Designing a nanobody against the phosphohistidine phosphatase SixA

A binder at this site on SixA, a phosphohistidine phosphatase from Methylococcaceae, faced several kinds of chemistry at once. The target presented a cluster of arginines and histidines, a neighbouring helix with both polar and nonpolar side chains, and loops rich in acidic residues. Covering such a surface meant finding partners for charged groups that would otherwise be satisfied by water.

Target sequence: MAKTLMLLRHGKSDWEVDADDFNRPLKKRGKKAAVRIGQWMRKQKLKPGLIVTSPAVRAQTTAERASEALGFAGAEIIRDQRLYEAELADFKAVLSDCPADIGRILLVGHNPGLETLLHYLVAGIEMPDDGKLLATATLAVLTMPSDWTELNEHCAKLVSITRASSLS

Starting nanobody: QVQLQESGGGLVQAGGSLRLSCAVSGITISNYYMYWYRQAPGKQRELVAIIRRRGGTSYADSAKGRFTISRDNTKNTVYLQMDNLKPEDTAVYYCNALNDSGGYWGQGTQVTVSS

The two are predicted to dock like this:
């Protein structure tokens, strides 16, 4: 049975706060964008069985706000350090550790790792005219093979890429 | 100020070779994923090649076996060696640098492959 992978880049972060990279928080508009993505996911019936997030503050807050808007009850977000500055091997390891019976997974993380993963999984992804494949608070939805351990090059189909900024 | 300057494009016969360069100033390329994209007339920009921060490379199917991305961190420059060129490779080629803070694009260099 085909599985669904959803990739969410964190919302806009606040560069005016004096914090190291790991602790840099979201701006207000970044928090609002995360809520809008969660509301949209709920309307599209894209509720994940599992949410896994980078523990960086901007990613974790994005996951929390989206989860609340999804009606997820807020209790089933897994923080995984491997999603912070992730490379392909890290994504493969995270997904391989997920329960086999989970059909839909949301990963919340960072560029360039997320864009590179998307290029790896989906053949022929075209760059939008503005040059931003995964802008902040952008959700990619993928149809995946039936086994989370089978993350082979170009194994997925792109269903949609949705920017929070394009939602009403 | 960050600048990505592509060069090495031009007109070449099918079967020929070109080497593109992307000279970068204002950032240190070893802290970024570096990409080559291309855009043919009437099409959207598409990925050609990636070189990751630690040197791992990836290629679009259309480029595999013919194109090689590389970099020289001491010169802060990224390269695309293009061999066995085909008319279908005709496009503007763009250099791109990306990390989690944002991205930078060059202005592009034209590659035209005649049959």
């Amino acid at each position: 049975m085909a599985k669904t992978l959803m990739l969410l880049r964190h919302g806009k972060s606040d560069w005016e706060v004096d914090a190291d990279d790991f602790n840099r928080p979201l701006k207000k508009r970044g928090k609002k964008a995360a809520v809008r993505i969660g509301q949209w996911m709920r309307k599209q019936k894209l509720k994940p069985g599992l949410i896994v997030t980078s523990p960086a503050v901007r990613a974790q807050t994005t996951a929390e706000r989206a989860s609340e808007a999804l009606g997820f009850a807020g209790a089933e977000i897994i923080r995984d350090q491997r999603l912070y500055e992730a490379e392909l091997a890290d994504f493969k390891a995270v997904l391989s550790d997920c329960p086999a019976d989970i059909g839909r997974i949301l990963l919340v993380g960072h560029n360039p790792g997320l864009e590179t993963l998307l290029h790896y999984l989906v053949a022929g992804i075209e760059m939008p005219d503005d040059g931003k494949l995964l802008a902040t608070a952008t959700l990619a939805v993928l149809t995946m093979p039936s086994d989370w351990t089978e993350l082979n090059e170009h194994c997925a189909k792109l269903v949609s890429i949705t920017r929070a900024s394009s939602l009403s | 100020q960050v600048q990505l300057q592509e060069s090495g494009g031009g007109l070449v016969q099918a079967g020929g070779s070109l080497r593109l360069s992307c000279a970068v100033s204002g950032i240190t390329i070893s802290n970024y994923y570096m990409y080559w994209y291309r855009q043919a007339p009437g099409k959207q920009r598409e990925l050609v090649a990636i070189i990751r921060r630690r040197g791992g490379t990836s290629y679009a199917d259309s480029a595999k076996g013919r194109f090689t991305i590389s970099r020289d961190n001491t010169k802060n420059t990224v390269y695309l060696q293009m061999d066995n060129l085909k008319p279908e490779d005709t496009a503007v080629y763009y250099c791109n640098a990306l990390n989690d803070s944002g991205g930078y694009w060059g202005q592009g260099t034209q590659v035209t492959v005649s049959s």

The structures and all effects on binding came from computation, not experiment. Residues are numbered sequentially along each chain, not by an antibody scheme. Every replacement was in the nanobody, and each variant was made from and compared with the template, meaning the best design up to that point.

1. Arg53 to Trp in CDR2, with Leu98 to Thr and Asn99 to Asp in CDR3, was predicted to be severely damaging. Leu98 had rested against the target's Asn111, Pro112 and Glu115, while the other two residues only grazed the target. The variant could not be placed reliably. Lost nonpolar contact or added negative charge may have contributed, but the replacements could not be separated.

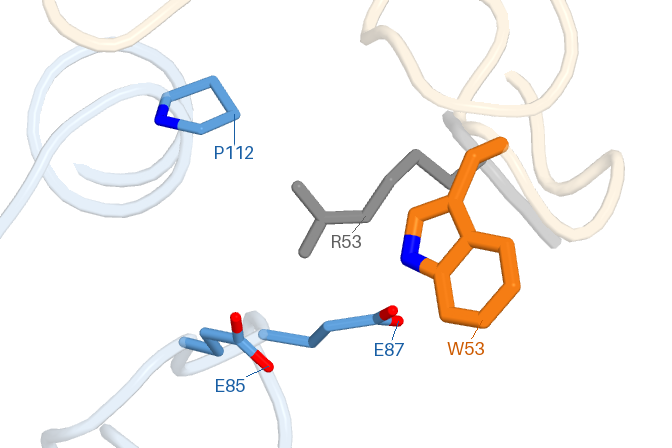
Arg53 to Trp, overlaid on the template's pose near Glu85, Glu87 and Pro112, with the old side chain gray, the new one orange and target residues blue. These views use one predicted model apiece and draw its polar contacts as dashes; a bond that most other predictions lack is treated as absent in the text.

2. Leu98 to Pro, Asn99 to Gln and Asp100 to Tyr made binding far less likely, by the model, and left no dependable structure. Asp100 had formed salt bridges with the target's Arg9 and Arg58 and hydrogen bonds with its His10, His110 and Asn111. Tyrosine lacks that charge, and proline restricts the backbone, so either could have unsettled CDR3.

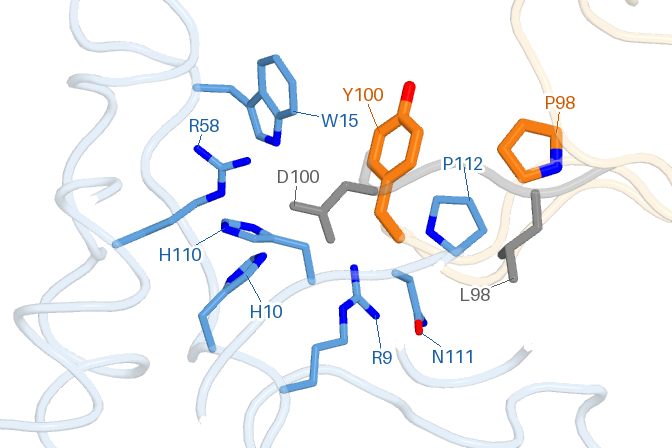
Asp100 to Tyr and Leu98 to Pro, overlaid on the template's pose near target Arg9, His10, Arg58, His110 and Pro112.

3. Asp100 to Ser alone was predicted to be highly damaging. Again no binding mode emerged clearly. Serine is small and can form hydrogen bonds, so polarity alone seemed insufficient. The likely requirement was a carboxylate, which can pair with arginines in a pocket that normally receives a phosphate group.

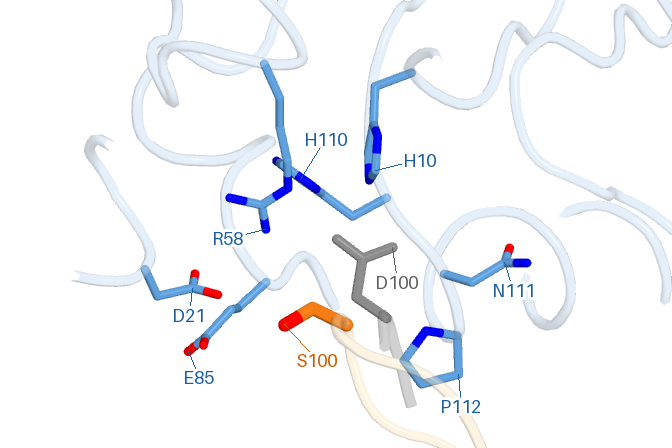
Asp100 to Ser, with target His10, Arg58, His110 and Asn111.

4. Tyr35 to Arg in CDR1, with Arg53 to Val and Tyr59 to Glu in CDR2, was much less likely to bind, by the model. Tyr35 had hydrogen-bonded to the target's Thr116, and Tyr59 had lain at the fringe, by its Glu153. The variant's position was uncertain, and since every replacement altered charge, none could be singled out.

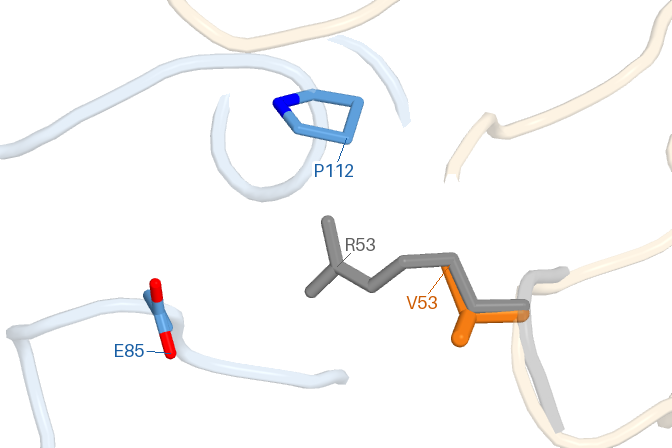
Arg53 to Val, overlaid on the template's pose beside target Glu85 and Pro112.

5. Tyr33 to Phe in CDR1 was predicted to do severe damage. The tyrosine had lain against the target's Pro112 and Thr116, and without its hydroxyl the complex could not be modelled with confidence. The contacts did not explain this, since phenylalanine retains the ring.

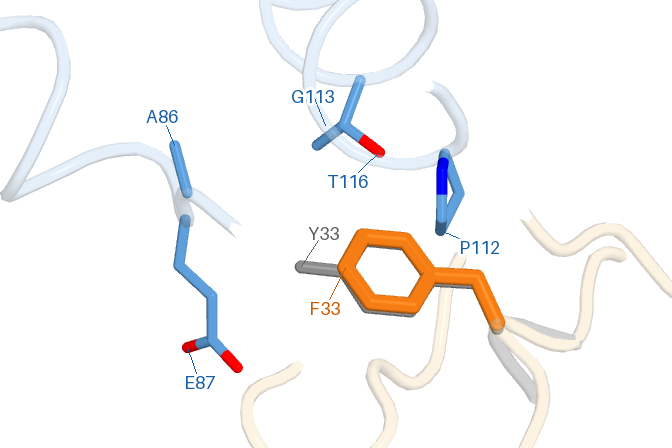
Tyr33 to Phe, with target Glu87, Pro112 and Thr116.

6. Arg52 to Ser and Ser58 to Phe in CDR2, with Ser101 to Asp in CDR3, was predicted to be advantageous, and the variant became the template. Where Ser58 had made no lasting contact, Phe58 met the target's His119, Tyr120 and Glu153, and the nanobody's Ile50 now reached target Thr116 and His119. Ser52 gave up only glancing contacts. Asp101 stayed against the target's Trp15 and formed a salt bridge with its Arg24, though close to its negatively charged Asp21. Better coverage of the helix was a plausible benefit, but the credit belonged to the set.

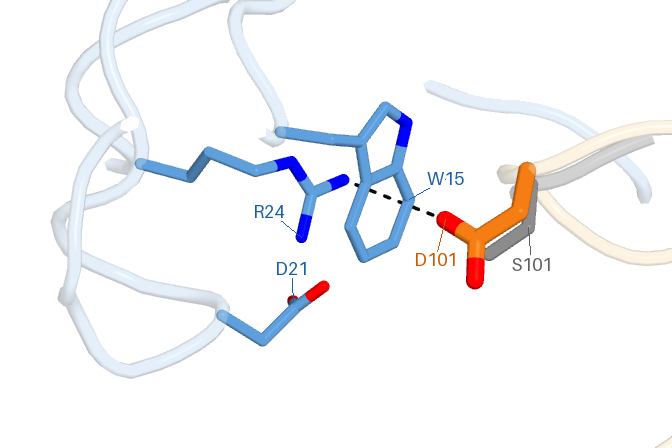
Ser101 to Asp, with target Trp15, Asp21 and Arg24.

7. With Ile50 to Asn in CDR2, Asn99 to Lys and Asp101 to Val, the model found binding far less likely. It gave no trustworthy placement. Asparagine put a polar amide where isoleucine had covered the target's Thr116 and His119, and the other replacements made CDR3 more positive near the target's arginines. Either effect might have mattered.

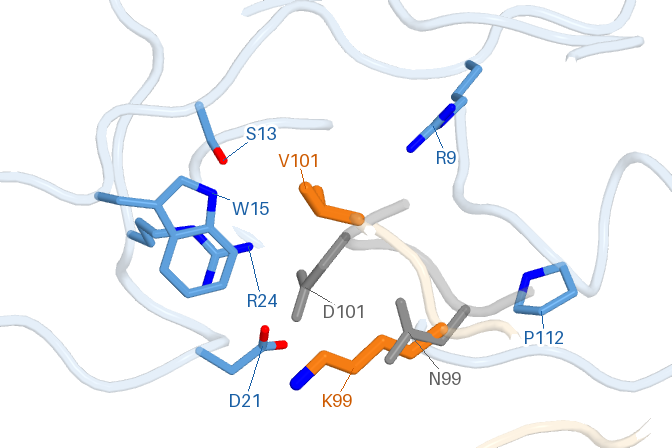
Asp101 to Val and Asn99 to Lys, with target Arg9, Trp15, Arg24 and Pro112.

8. Asp101 to Val by itself was predicted to be damaging. Valine kept the contact with target Trp15 but could not pair with Arg24. Elsewhere, the nanobody's Tyr37 and Leu98 no longer nestled against target His119 and Glu115, and Trp105 lost its hydrogen bond to target Gly131. Its Tyr33, Ser52 and Arg54 gained hydrogen bonds to target Ala86 and Glu87. This wider shift may have mattered more than the salt bridge.

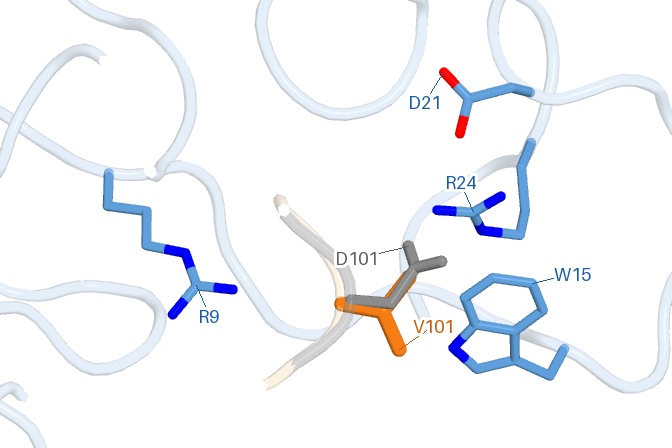
Asp101 to Val, with target Trp15, Asp21 and Arg24.

9. Asn99 to Ser was predicted to be strongly advantageous, and it was carried forward. Both side chains only brushed the target's Asn111 and Pro112, so the contacts did not account for the gain. Perhaps the smaller residue helped CDR3 adopt a shape that presented its neighbours, Leu98 and Asp100.

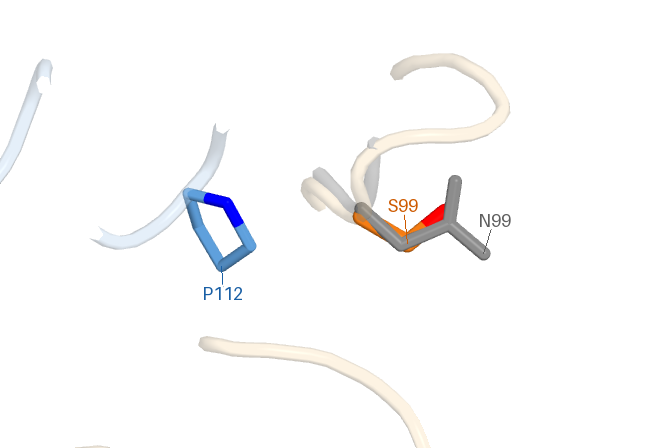
Asn99 to Ser, beside target Pro112.

10. Combining Tyr35 to Thr with Asp100 to Tyr left the nanobody much less likely to bind, by the model. Thr35 did not keep the hydrogen bond to target Thr116. Tyr100 retained backbone hydrogen bonds to target Arg9 and Asn111 but lost the salt bridges and histidine contacts. The loop thus still reached the pocket, apparently without the chemistry to satisfy it.

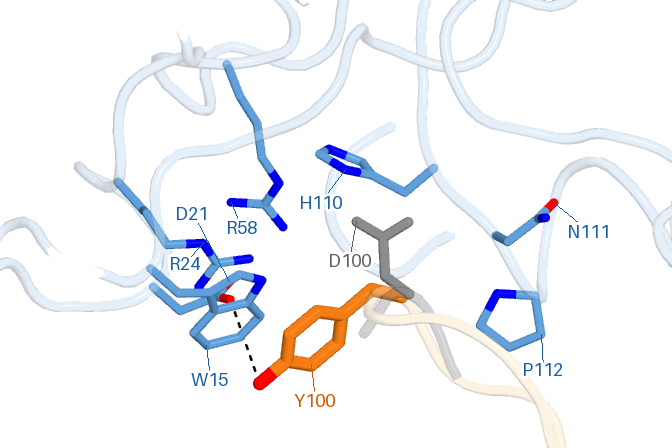
Asp100 to Tyr, with target Trp15, Arg58, His110 and Asn111.

11. Tyr33 to Phe together with Asp101 to Phe was predicted to be tolerated, with no real change, and the template was kept. Phe33 lay against the target's Pro112, Thr116 and Glu87, and the nanobody's Ser52 and Arg54 also gained contacts with Glu87. Phe101 touched target Trp15 without the salt bridge to Arg24. Neither the hydroxyl nor the charge seemed essential here, so the outcome of variant 5 probably depended on the surrounding sequence.

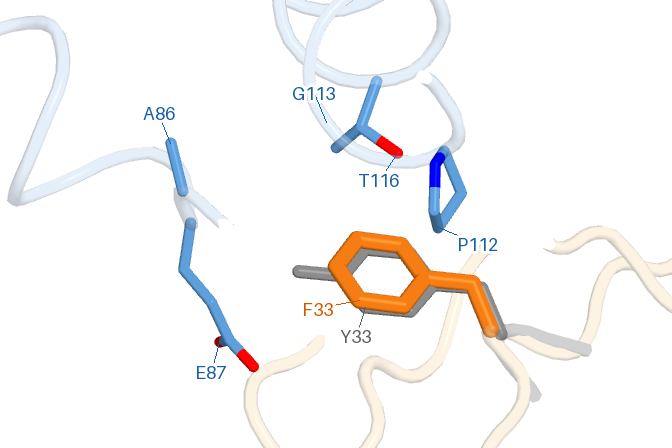
Tyr33 to Phe, with target Glu87, Pro112 and Thr116.

12. Tyr35 to Leu, paired with Gly103 to Asn in CDR3, was more likely to bind, by the model, and became the template. Leu35 lost the hydrogen bond to target Thr116 and made no persistent contact. Asn103 hydrogen-bonded to the backbone of target Gly131, which glycine had not engaged. Meanwhile, the nanobody's Leu98 left target Asn111, and Asp101 moved away from both Asp21 and Arg24 of the target. The new hydrogen bond may have helped, although neither replacement was tried alone.

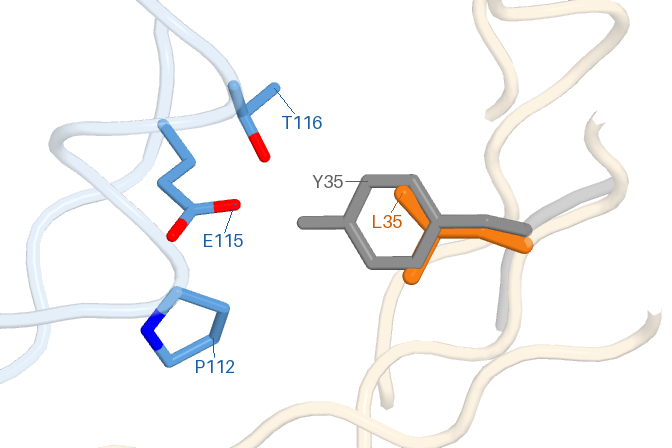
Tyr35 to Leu, with target Pro112, Glu115 and Thr116.

13. On its own, Asp100 to Tyr was predicted to be damaging. Tyrosine kept a backbone hydrogen bond to the target's Arg9 and leaned on its Trp15, but the salt bridges and the bonds to target His10, His110 and Asn111 disappeared. The loss was smaller than in variant 10, yet an aromatic contact seemed a poor exchange for that network.

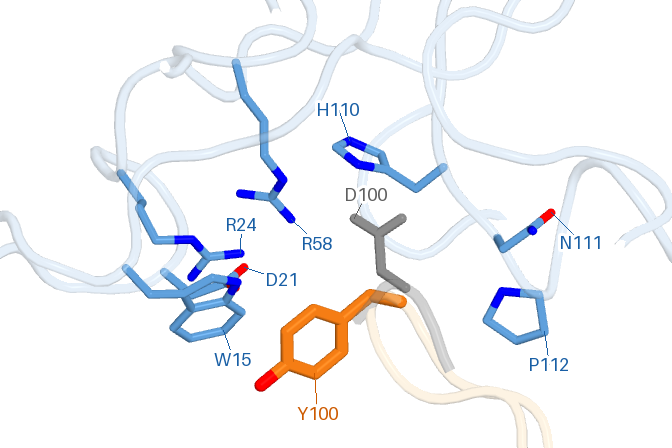
Asp100 to Tyr, with target Trp15, Arg58, His110 and Asn111.

14. Ile50 to Arg with Phe58 to Met was predicted to be very damaging. Arg50 hydrogen-bonded to target Thr116 but left His119, and Met58 touched only target Tyr120. The nanobody's Tyr33 and Tyr37 also lost close contact with the helix, and Arg45 lost a hydrogen bond to target Asp129. Asp101 regained its salt bridge, which did not compensate. Long, flexible side chains probably covered the helix less well than a branched one and a ring.

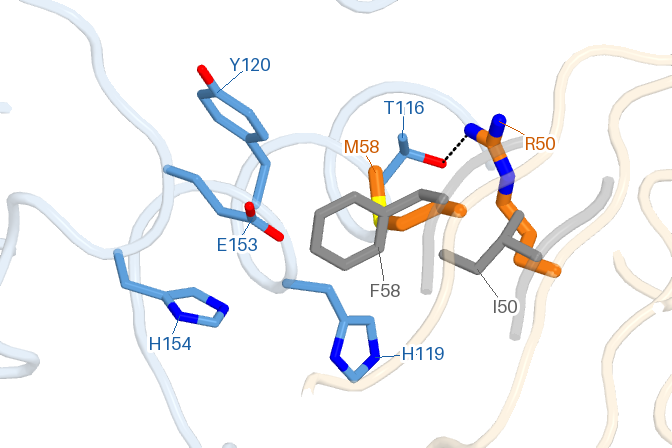
Phe58 to Met and Ile50 to Arg, with target Thr116, His119, Tyr120 and Glu153.

15. The model rated Leu98 to Asp plus Asp100 to Phe far less likely to bind. Asp98 still touched target Pro112 but put a negative charge beside Glu115. Phe100 lay against the target's Tyr84, Glu85 and His110 with none of the aspartate's polar bonds, and the nanobody's Tyr37 came away from target His119. An acid two positions earlier in the loop evidently could not stand in for Asp100.

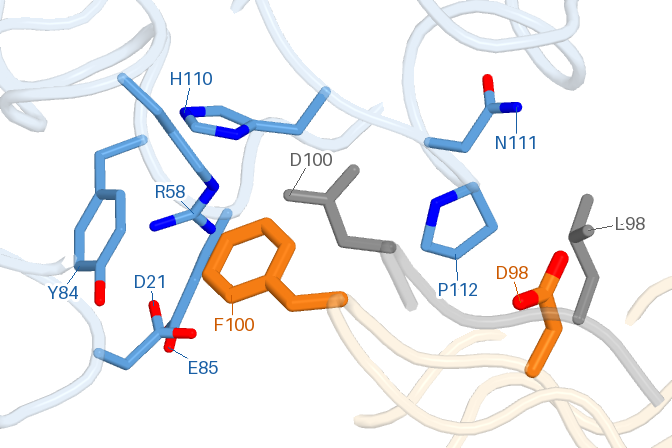
Asp100 to Phe and Leu98 to Asp, with target Arg58, Tyr84, Glu85, His110 and Pro112.

16. For Tyr59 to Thr with Asp100 to Leu, the predicted damage was large. No reliable complex emerged. Tyr59 had only skimmed the target's Glu153, so the likelier cause was leucine, which resembles aspartate in shape but offers the pocket no charge or side-chain hydrogen bonds.

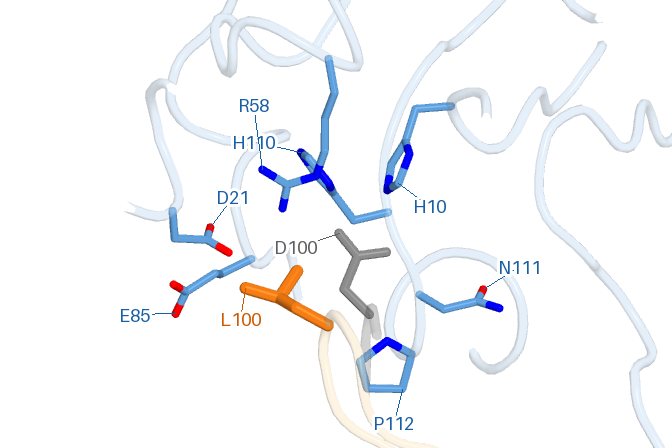
Asp100 to Leu, with target His10, Arg58, His110 and Asn111.

17. Leu98 to His alone made binding much less likely, by the model. Histidine kept the contact with target Pro112 but not Glu115. The nanobody's Tyr37 and Ile50 lost their close fit to target His119, and Arg45 lost its bond to target Asp129. New polar contacts with the target's Ala86, Glu87 and Asp90 did not make up for this. A flat, polar ring probably seated the nanobody differently on the helix.

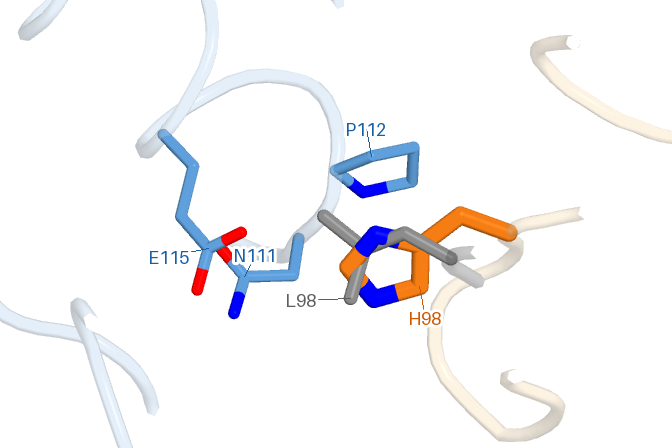
Leu98 to His, with target Asn111, Pro112 and Glu115.

18. Tyr59 to Lys and Leu98 to Val were together predicted to be severely damaging. Lys59 stayed marginal, with no salt bridge to target Glu153. Val98 reached target Pro112 but not Glu115, and much the same shift appeared as in variant 17, with Asp100 also loosening against target Asn111. This suggested that position 98 needed leucine's reach as well as its nonpolar character, though valine was not tried alone.

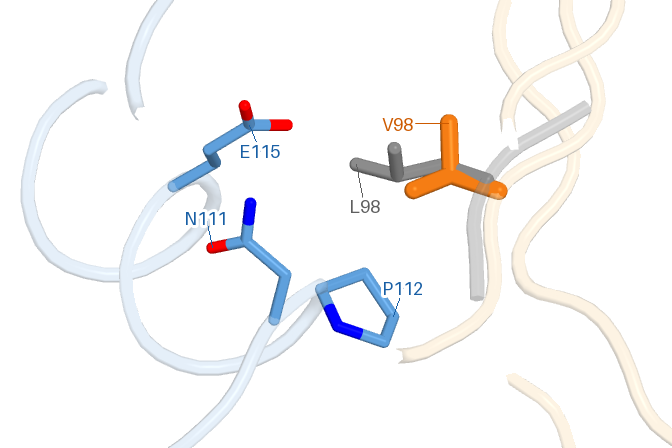
Leu98 to Val, with target Asn111, Pro112 and Glu115.

The best design overall was variant 12, which was far more likely to bind than the starting nanobody, by the model, and had a confidently predicted interface. It carried Tyr35 to Leu, Arg52 to Ser, Ser58 to Phe, Asn99 to Ser, Ser101 to Asp and Gly103 to Asn.

Final nanobody: QVQLQESGGGLVQAGGSLRLSCAVSGITISNYYMLWYRQAPGKQRELVAIISRRGGTFYADSAKGRFTISRDNTKNTVYLQMDNLKPEDTAVYYCNALSDDGNYWGQGTQVTVSS

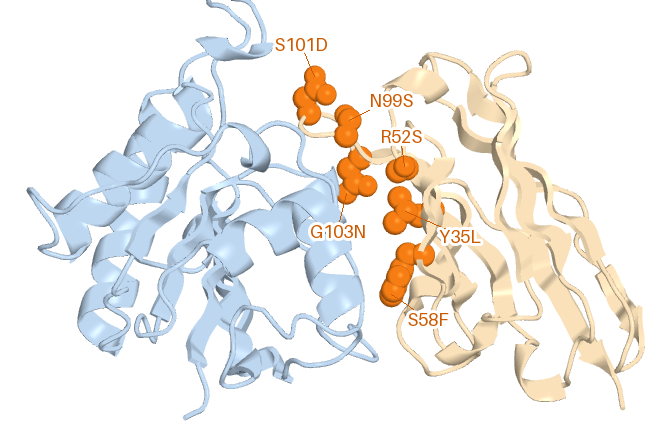
The final complex, with the target pale blue, the nanobody pale orange and side chains that differ from the start as orange spheres.

The predictions favored, above all, an aspartate at nanobody position 100, facing the target's Arg9, His10, Arg58 and His110. Every variant that replaced it fared worse. Beside it they favored leucine at 98, spanning target Pro112 and Glu115, and a small serine at 99.

Along the target's helix, the favored designs used Ile50, Phe58 and the framework residues Tyr37 and Leu47 to surround His119, with an aromatic ring at 33 over Pro112 and Thr116. The nanobody's Arg45, Asn103 and Trp105 held the target loop from Met127 to Gly131, largely through hydrogen bonds to its backbone. The framework positions were never varied, so their importance was inferred from contacts alone. The hydrogen bond from Tyr35 and the salt bridge from Asp101 both appeared dispensable.

The predictions argued against neutral residues at 100, polar or shorter ones at 98, and polar or charged ones at 50, though several of these were tried only in combination. They also disfavored gaining hydrogen bonds around the target's Glu87 at the cost of a close fit over His119.